# Substitutions in a minibinder against YbaQ

The target is the bacterial putative HTH-type transcriptional regulator YbaQ.

Target sequence: MSETDTRVSHPGLILKASFMDPLGISINRLARLIHVPPNRISAIVNGKRAITADTALRLERFFGIAAKNWMHLQADYDLDVERRESWLKIAASITPGNKKA

Starting binder: SLSEKEREENKEKAYKILLFNFLRNPKRAEELLNSPDDEEDIDIEKFSPKLRKMVEEIMYLYELSEEEMREVLREIKEELRRRRREAQ

Backbone model:
């Protein structure tokens, strides 16, 4: 068994594990409370859909967490995924702009 | 850029969320209860990887400093001790 890596979490997993589950709030109930379709919450908490600005503002109103912080977590996740998947190819194909001065 | 009032409100919100997390997870509660006492403040870096990650995520989301998070965790530790004594 390999050691557990502390990877950047999809913010929807944080929403589910750290907020919804402890408070006993189901996917359907959160969707009703913040006026979005339940399948949006389901996709978000399963890491299949990004938290958009619209959703972040609704979560800010409900949980009192600044929407920008949800958006920053989403950006960190997106970068972590892209770096893991693409960084070697990106770096191999692009000359850093500060080297050919 | 957060006012003093906004920072206190964020600590209160973090307190509620974290307290529920600890109440629903006995292993995490025991980890906090067994953390160093007294003058030695709570050392978030000594938590298990999963607990540390959760604490850091909540600290980020509510824009708490490490000192503010330690204050919240101390209050939770005291509340968990109180509940354990009453449940004896």
């Amino acid at each position: 068994m390999s050691e557990t890596d502390t990877r950047v979490s999809h913010p929807g997993l944080i929403l589910k594990a750290s907020f919804m589950d402890p408070l006993g709030i189901s996917i359907n109930r959160l969707a009703r409370l913040i006026h979005v379709p339940p399948n949006r919450i389901s996709a978000i908490v399963n890491g299949k859909r990004a938290i958009t600005a619209d959703t972040a503002l609704r979560l800010e109103r409900f949980f009192g967490i600044a929407a920008k912080n949800w958006m920053h977590l989403q950006a960190d996740y997106d970068l972590d995924v892209e770096r893991r998947e693409s960084w070697l190819k990106i770096a191999a194909s692009i000359t850093p702009g500060n080297k050919k001065a | 850029s957060l006012s003093e009032k906004e920072r206190e409100e964020n600590k209160e919100k973090a307190y509620k969320i974290l307290l529920f997390n600890f109440l629903r997870n006995p292993k995490r509660a025991e980890e906090l209860l067994n953390s160093p006492d007294d003058e030695e403040d709570i050392d978030i870096e000594k938590f298990s990887p999963k607990l540390r990650k959760m604490v850091e995520e909540i600290m980020y989301l509510y824009e708490l400093s490490e000192e503010e998070m330690r204050e919240v965790l101390r209050e939770i530790k005291e509340e968990l001790r109180r509940r354990r004594r009453e449940a004896q």

All structures and outcomes here come from computation, not measurement.

## Y62F

With Y62F installed in helix 3, the design is predicted to be a far inferior binder. The binder's Tyr62 rests against target Phe19 and Ile65 and hydrogen-bonds to the backbone of target Phe63. Phenylalanine keeps the ring but lacks the hydroxyl, and the variant has no reliable pose. That hydrogen bond may help seat a ring here in the starting arrangement.

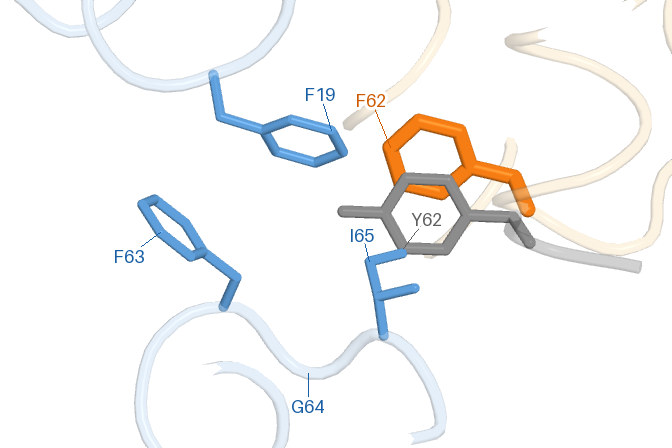
Y62F, with the old side chain gray, the new one orange, and target Phe19, Phe63, Gly64 and Ile65 blue. These views use one predicted model apiece and draw its polar contacts as dashes; the text follows the consensus of the predictions, so the two can differ.

## R24L

The R24L variant is predicted to bind the target worse. In binder helix 1, Arg24 touches target Pro22 and hydrogen-bonds to the backbone of target Asp21. Leucine keeps the proline contact, but its side chain cannot donate a hydrogen bond, which may explain the loss.

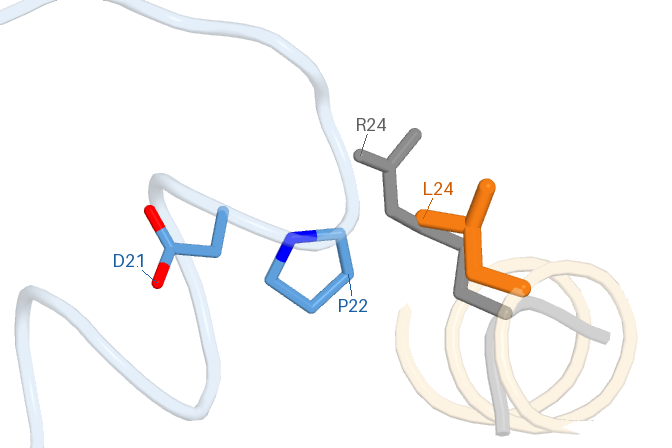
R24L beside target Asp21 and Pro22.

## R24F, Y60Q and L61I

The variant combining R24F, Y60Q and L61I performs far worse in prediction than the parent sequence, still the starting design. In binder helix 3, Tyr60 hydrogen-bonds to target His72, while Leu61 nestles among target Phe19, Ile65, Asn69, Trp70 and Leu73. Changing both along with Arg24 leaves no dependable pose, and the blame cannot be assigned to any one substitution.

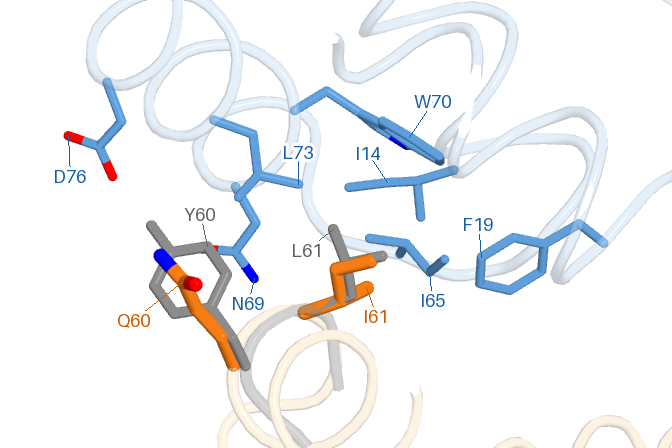
L61I and Y60Q laid onto the parent's pose, near target Ile14, Phe19, Ile65, Trp70 and Leu73.

## K13Q, N21I and Y62L

With K13Q, N21I and Y62L installed, the design is expected to be a superior binder, and it becomes the parent sequence. In helix 1, Lys13 lies against target Gly64, whereas Gln13 meets target Ile65 and hydrogen-bonds to the backbone of target Ala66. Binder position 21 moves from target Pro22 to Leu23, a natural hydrophobic partner for isoleucine. Binder Leu62 keeps target Ile65 but gives up the tyrosine's other contacts.

The whole pose shifts, too. Binder Glu6 gains a salt bridge with target Lys68, binder Met54 reaches target Ser18, and binder Arg24 leaves target Asp21 and Pro22 for Leu23. The credit belongs to the substitutions as a group.

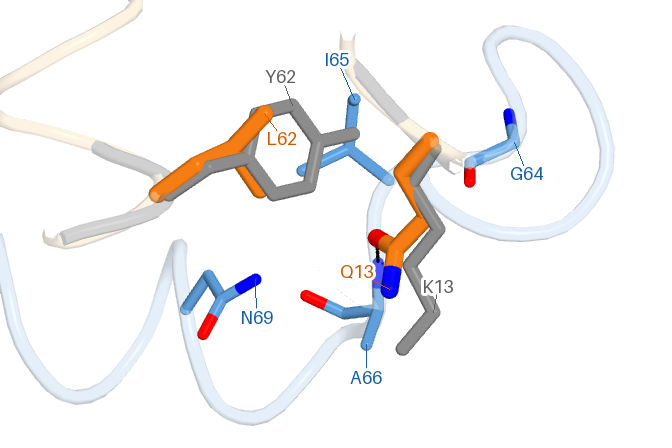
Y62L and K13Q, with the old binder laid onto the new pose, near target Gly64, Ile65, Ala66 and Asn69.

## F20Y

The F20Y variant is predicted to bind about as well, so the parent sequence keeps Phe20. Either ring at this helix 1 position leans on target Leu23, and the added hydroxyl finds no partner on the target.

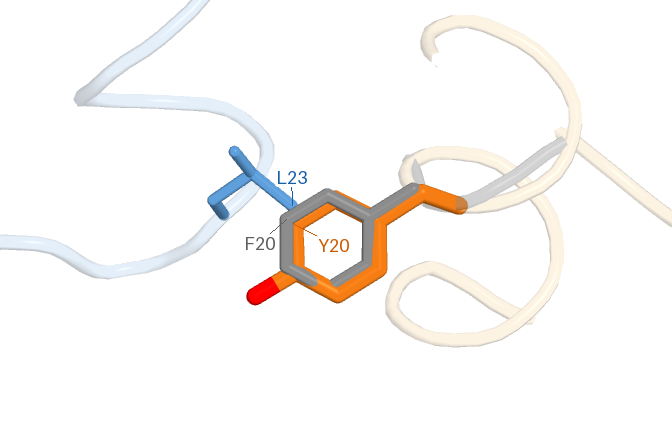
F20Y next to target Leu23.

## Q13L, E57L and Y60M

The variant carrying Q13L, E57L and Y60M is modelled to perform far worse than the parent sequence. In the shifted pose, binder Gln13, Glu57 and Tyr60 hydrogen-bond to target Ala66, Ser18 and Asp76, respectively. The hydrophobic replacements are ill suited to those bonds and also differ in shape. No trustworthy pose emerges to show which change matters.

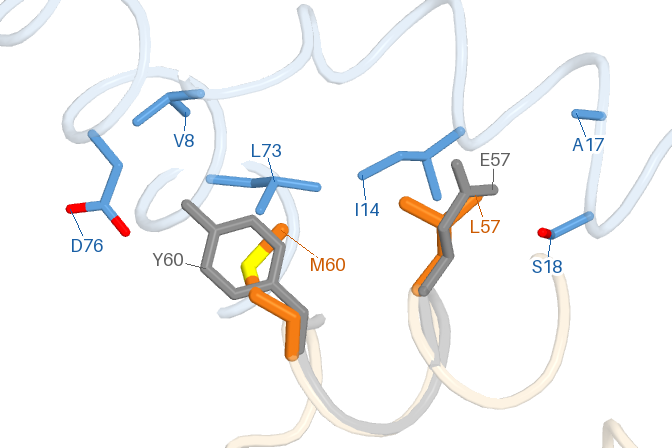
Y60M and E57L laid onto the parent's pose, near target Ile14, Ser18, Leu73 and Asp76.

## E57Q, L62S and E63A

With E57Q, L62S and E63A installed, the prediction is a much poorer binder. Gln57 preserves the glutamate's contacts with target Ile14 and Ser18. Ser62, however, only grazes target Ile65 and Asn69, and Ala63, in the adjoining loop, loses the hydrogen bond to target His72. Losing leucine's hydrophobic contact with target Ile65 is a plausible cause, though this variant does not isolate it.

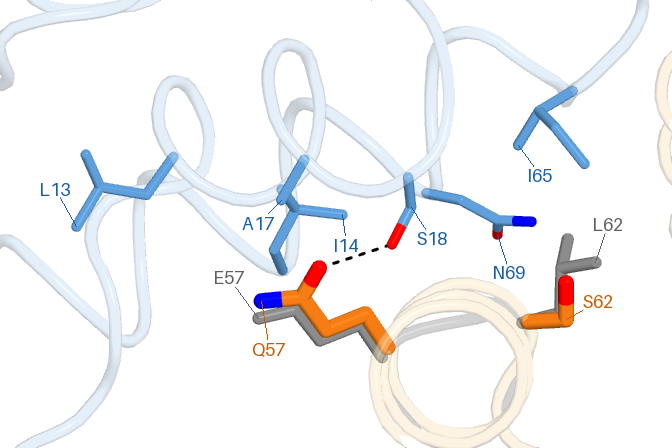
E57Q and L62S with target Ile14, Ser18, Ile65 and Asn69.

## E63Y

The E63Y variant is expected to bind about as well and is not kept. Glutamate hydrogen-bonds to target His72, while tyrosine rests against it. Either the interactions are worth about the same, or this loop position contributes little.

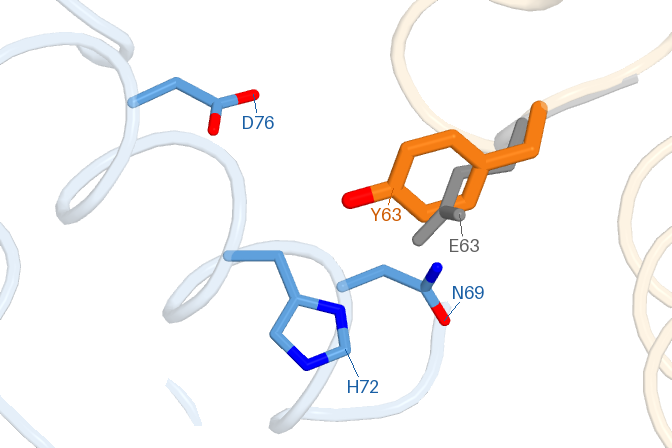
E63Y near target Asn69, His72 and Asp76.

## K5E

The K5E variant is computed to perform on par with the parent sequence, which stays unchanged. Neither side chain, early in helix 1, makes lasting contact with the target, which probably explains why reversing the charge matters so little.

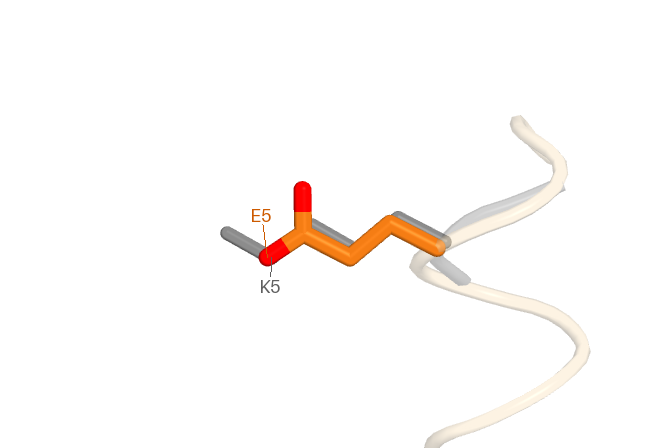
K5E, with no target residue close enough to draw.

## I21V

With I21V installed, the design is predicted to be a far weaker binder. Ile21 sits against target Leu23. Valine is just one carbon smaller, yet the variant cannot be placed with confidence. The shifted pose may depend on isoleucine's reach, although the contacts alone hardly explain so large a loss.

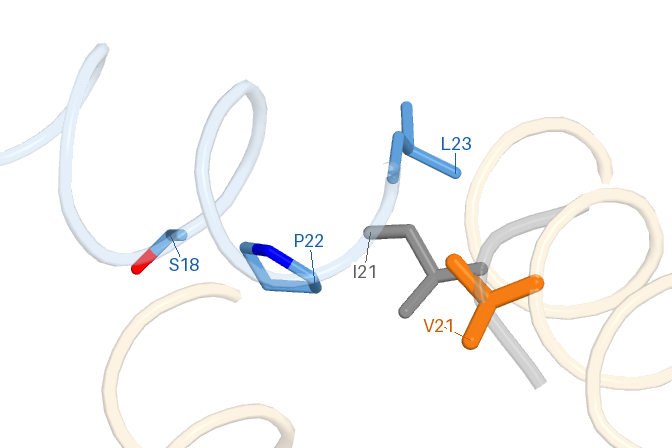
I21V beside target Ser18, Pro22 and Leu23.

## L62K

The L62K variant is predicted to bind far worse. Leu62 covers target Ile65, and with lysine there no convincing complex forms. Bringing a charge onto this hydrophobic surface is probably costly, a reading that also fits the earlier variant containing serine.

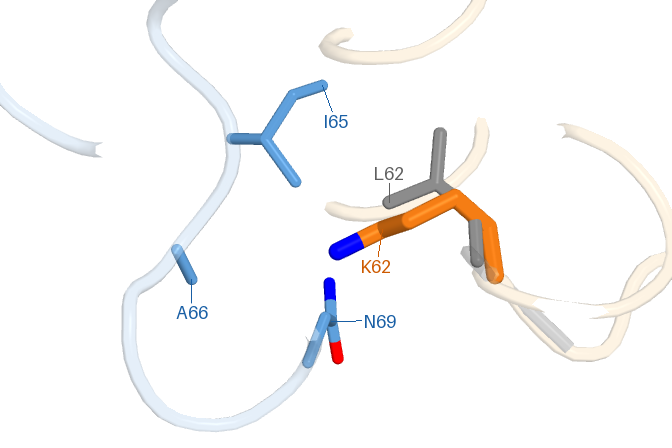
L62K laid onto the parent's pose, near target Ile65, Ala66 and Asn69.

## L61F

In prediction, the L61F variant falls far behind the parent sequence. Leu61 occupies the largely hydrophobic pocket of target Phe19, Ile65, Asn69, Trp70 and Leu73. Phenylalanine is hydrophobic too, but gives no reliable pose, suggesting that its larger, rigid ring does not fit.

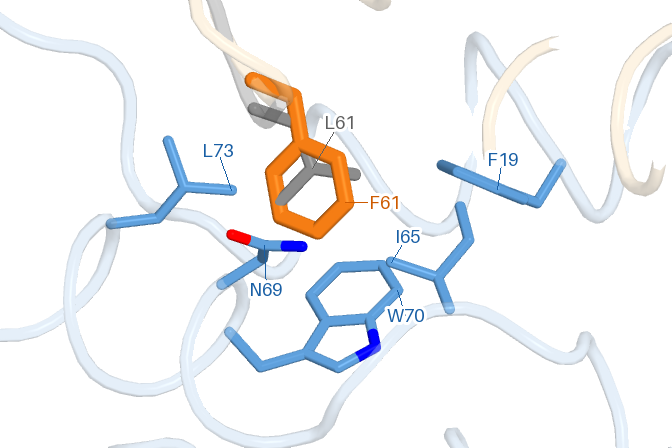
L61F among target Phe19, Ile65, Asn69, Trp70 and Leu73.

## I21F

With I21F installed, the design is expected to be a far inferior binder. Isoleucine's contact with target Leu23 gives way to an uncertain pose. Since both smaller valine and larger phenylalanine do poorly, this spot seems to care about shape as well as hydrophobicity.

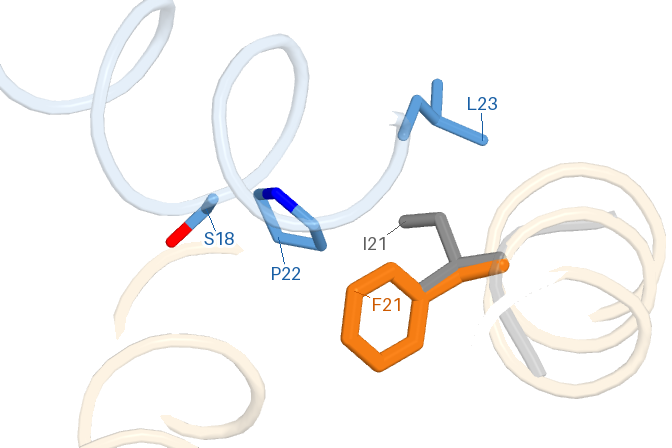
I21F laid onto the parent's pose, near target Ser18, Pro22 and Leu23.

## E57R

The E57R variant is modelled to bind much worse. From helix 3, arginine still touches target Ile14 but loses glutamate's hydrogen bond to target Ser18. It also adds length and a positive charge, either of which may be unwelcome this close to the target.

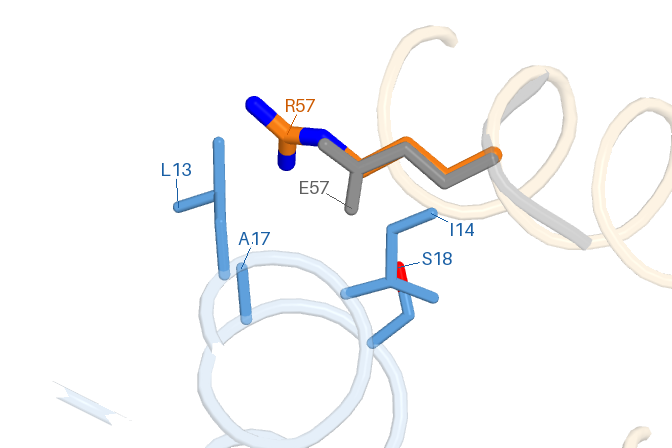
E57R with target Leu13, Ile14, Ala17 and Ser18.

## E57G

The E57G variant is predicted to perform better than the parent sequence and takes its place. Glycine only brushes target Ile14 and Ser18, but its neighbours gain: binder Lys53 meets target Ala17, while the backbone of binder Met54 hydrogen-bonds to target Ser18 and binder Ile58 settles against that serine. Binder Tyr60 loses its bond to target Asp76.

Removing the side chain probably lets helix 3 sit closer. Since glycine also lacks glutamate's hydrogen bond, arginine's trouble more likely comes from bulk or charge.

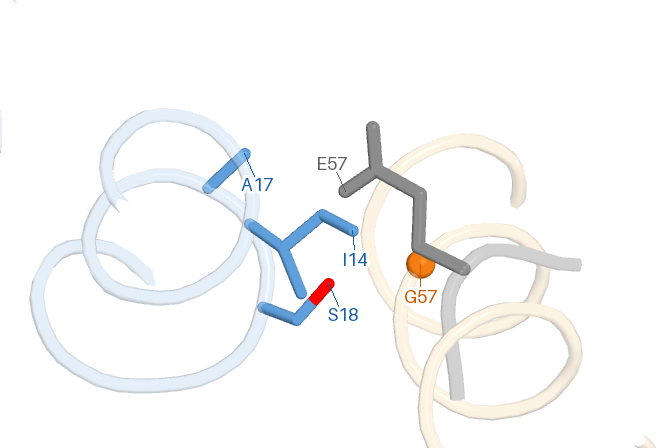
E57G beside target Ile14, Ala17 and Ser18.

## E63D

With E63D installed, the design is predicted to be an equivalent binder, and Glu63 stays. In the current parent, that glutamate only skims target His72. The shorter aspartate makes no persistent contact, but there appears to be little to lose.

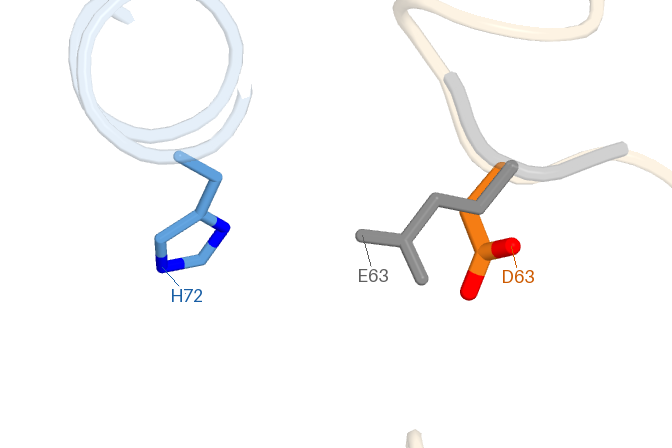
E63D near target His72.

## Y60Q

The Y60Q variant is predicted to bind better and is carried forward. Glutamine retains tyrosine's contacts with target Ile14 and Leu73 and adds hydrogen bonds to the backbone and side chain of Ser9, in a target loop. Binder Leu61 also picks up target Ile14. A flexible amide that both donates and accepts hydrogen bonds seems well matched to this polar edge.

The same substitution appears in the poorly faring variant with R24F and L61I. That result probably reflects its companions or the different parent.

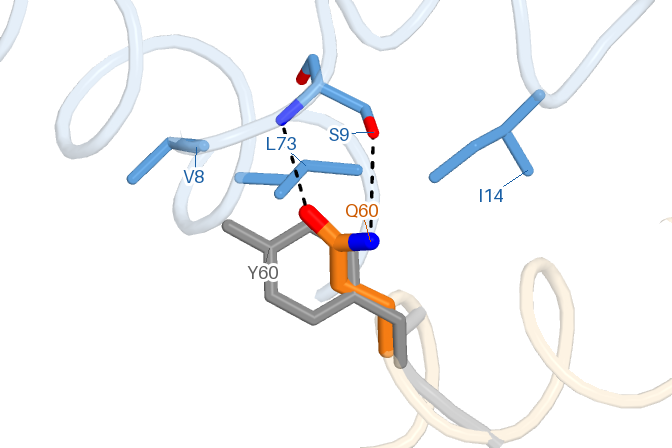
Y60Q with target Val8, Ser9, Ile14 and Leu73.

## What YbaQ wants from a binder

The best design carries K13Q, N21I, E57G, Y60Q and Y62L. It is predicted to bind far better than the start, with a confidently modelled interface.

Final binder: SLSEKEREENKEQAYKILLFIFLRNPKRAEELLNSPDDEEDIDIEKFSPKLRKMVEGIMQLLELSEEEMREVLREIKEELRRRRREAQ

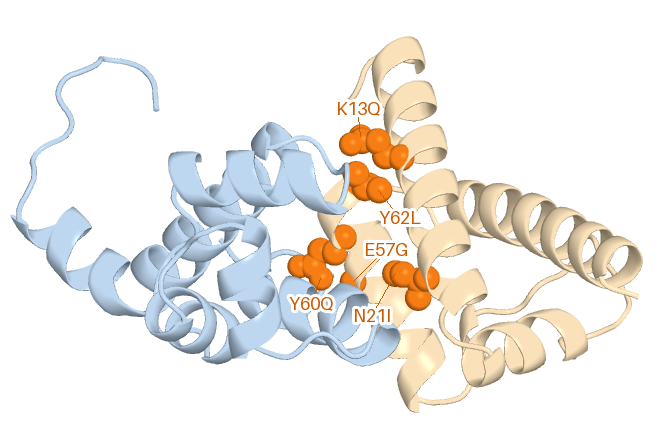
The final complex, with the target pale blue, the binder pale orange and side chains that differ from the start as orange spheres.

The predictions favor a closely fitted hydrophobic core built from binder helices 1 and 3. Leu61 fills the pocket around target Phe19, Trp70 and Leu73, binder Ile17 and Leu62 cover target Ile65, and binder Phe20 and Ile21 meet target Leu23. At the edges, they favor hydrogen bonding: Gln60 reaches target Ser9, and Gln13, never tested alone, reaches the backbone of target Ala66. At binder position 57, glycine does best among the residues tried, apparently by making room. Positions 5 and 63 tolerate the single changes tested, and position 20 accepts tyrosine.

In this pose, the predictions argue against an aromatic ring at binder position 21 or 61, shortening Ile21, lysine and probably other polar residues at 62, and a long, positive side chain at 57.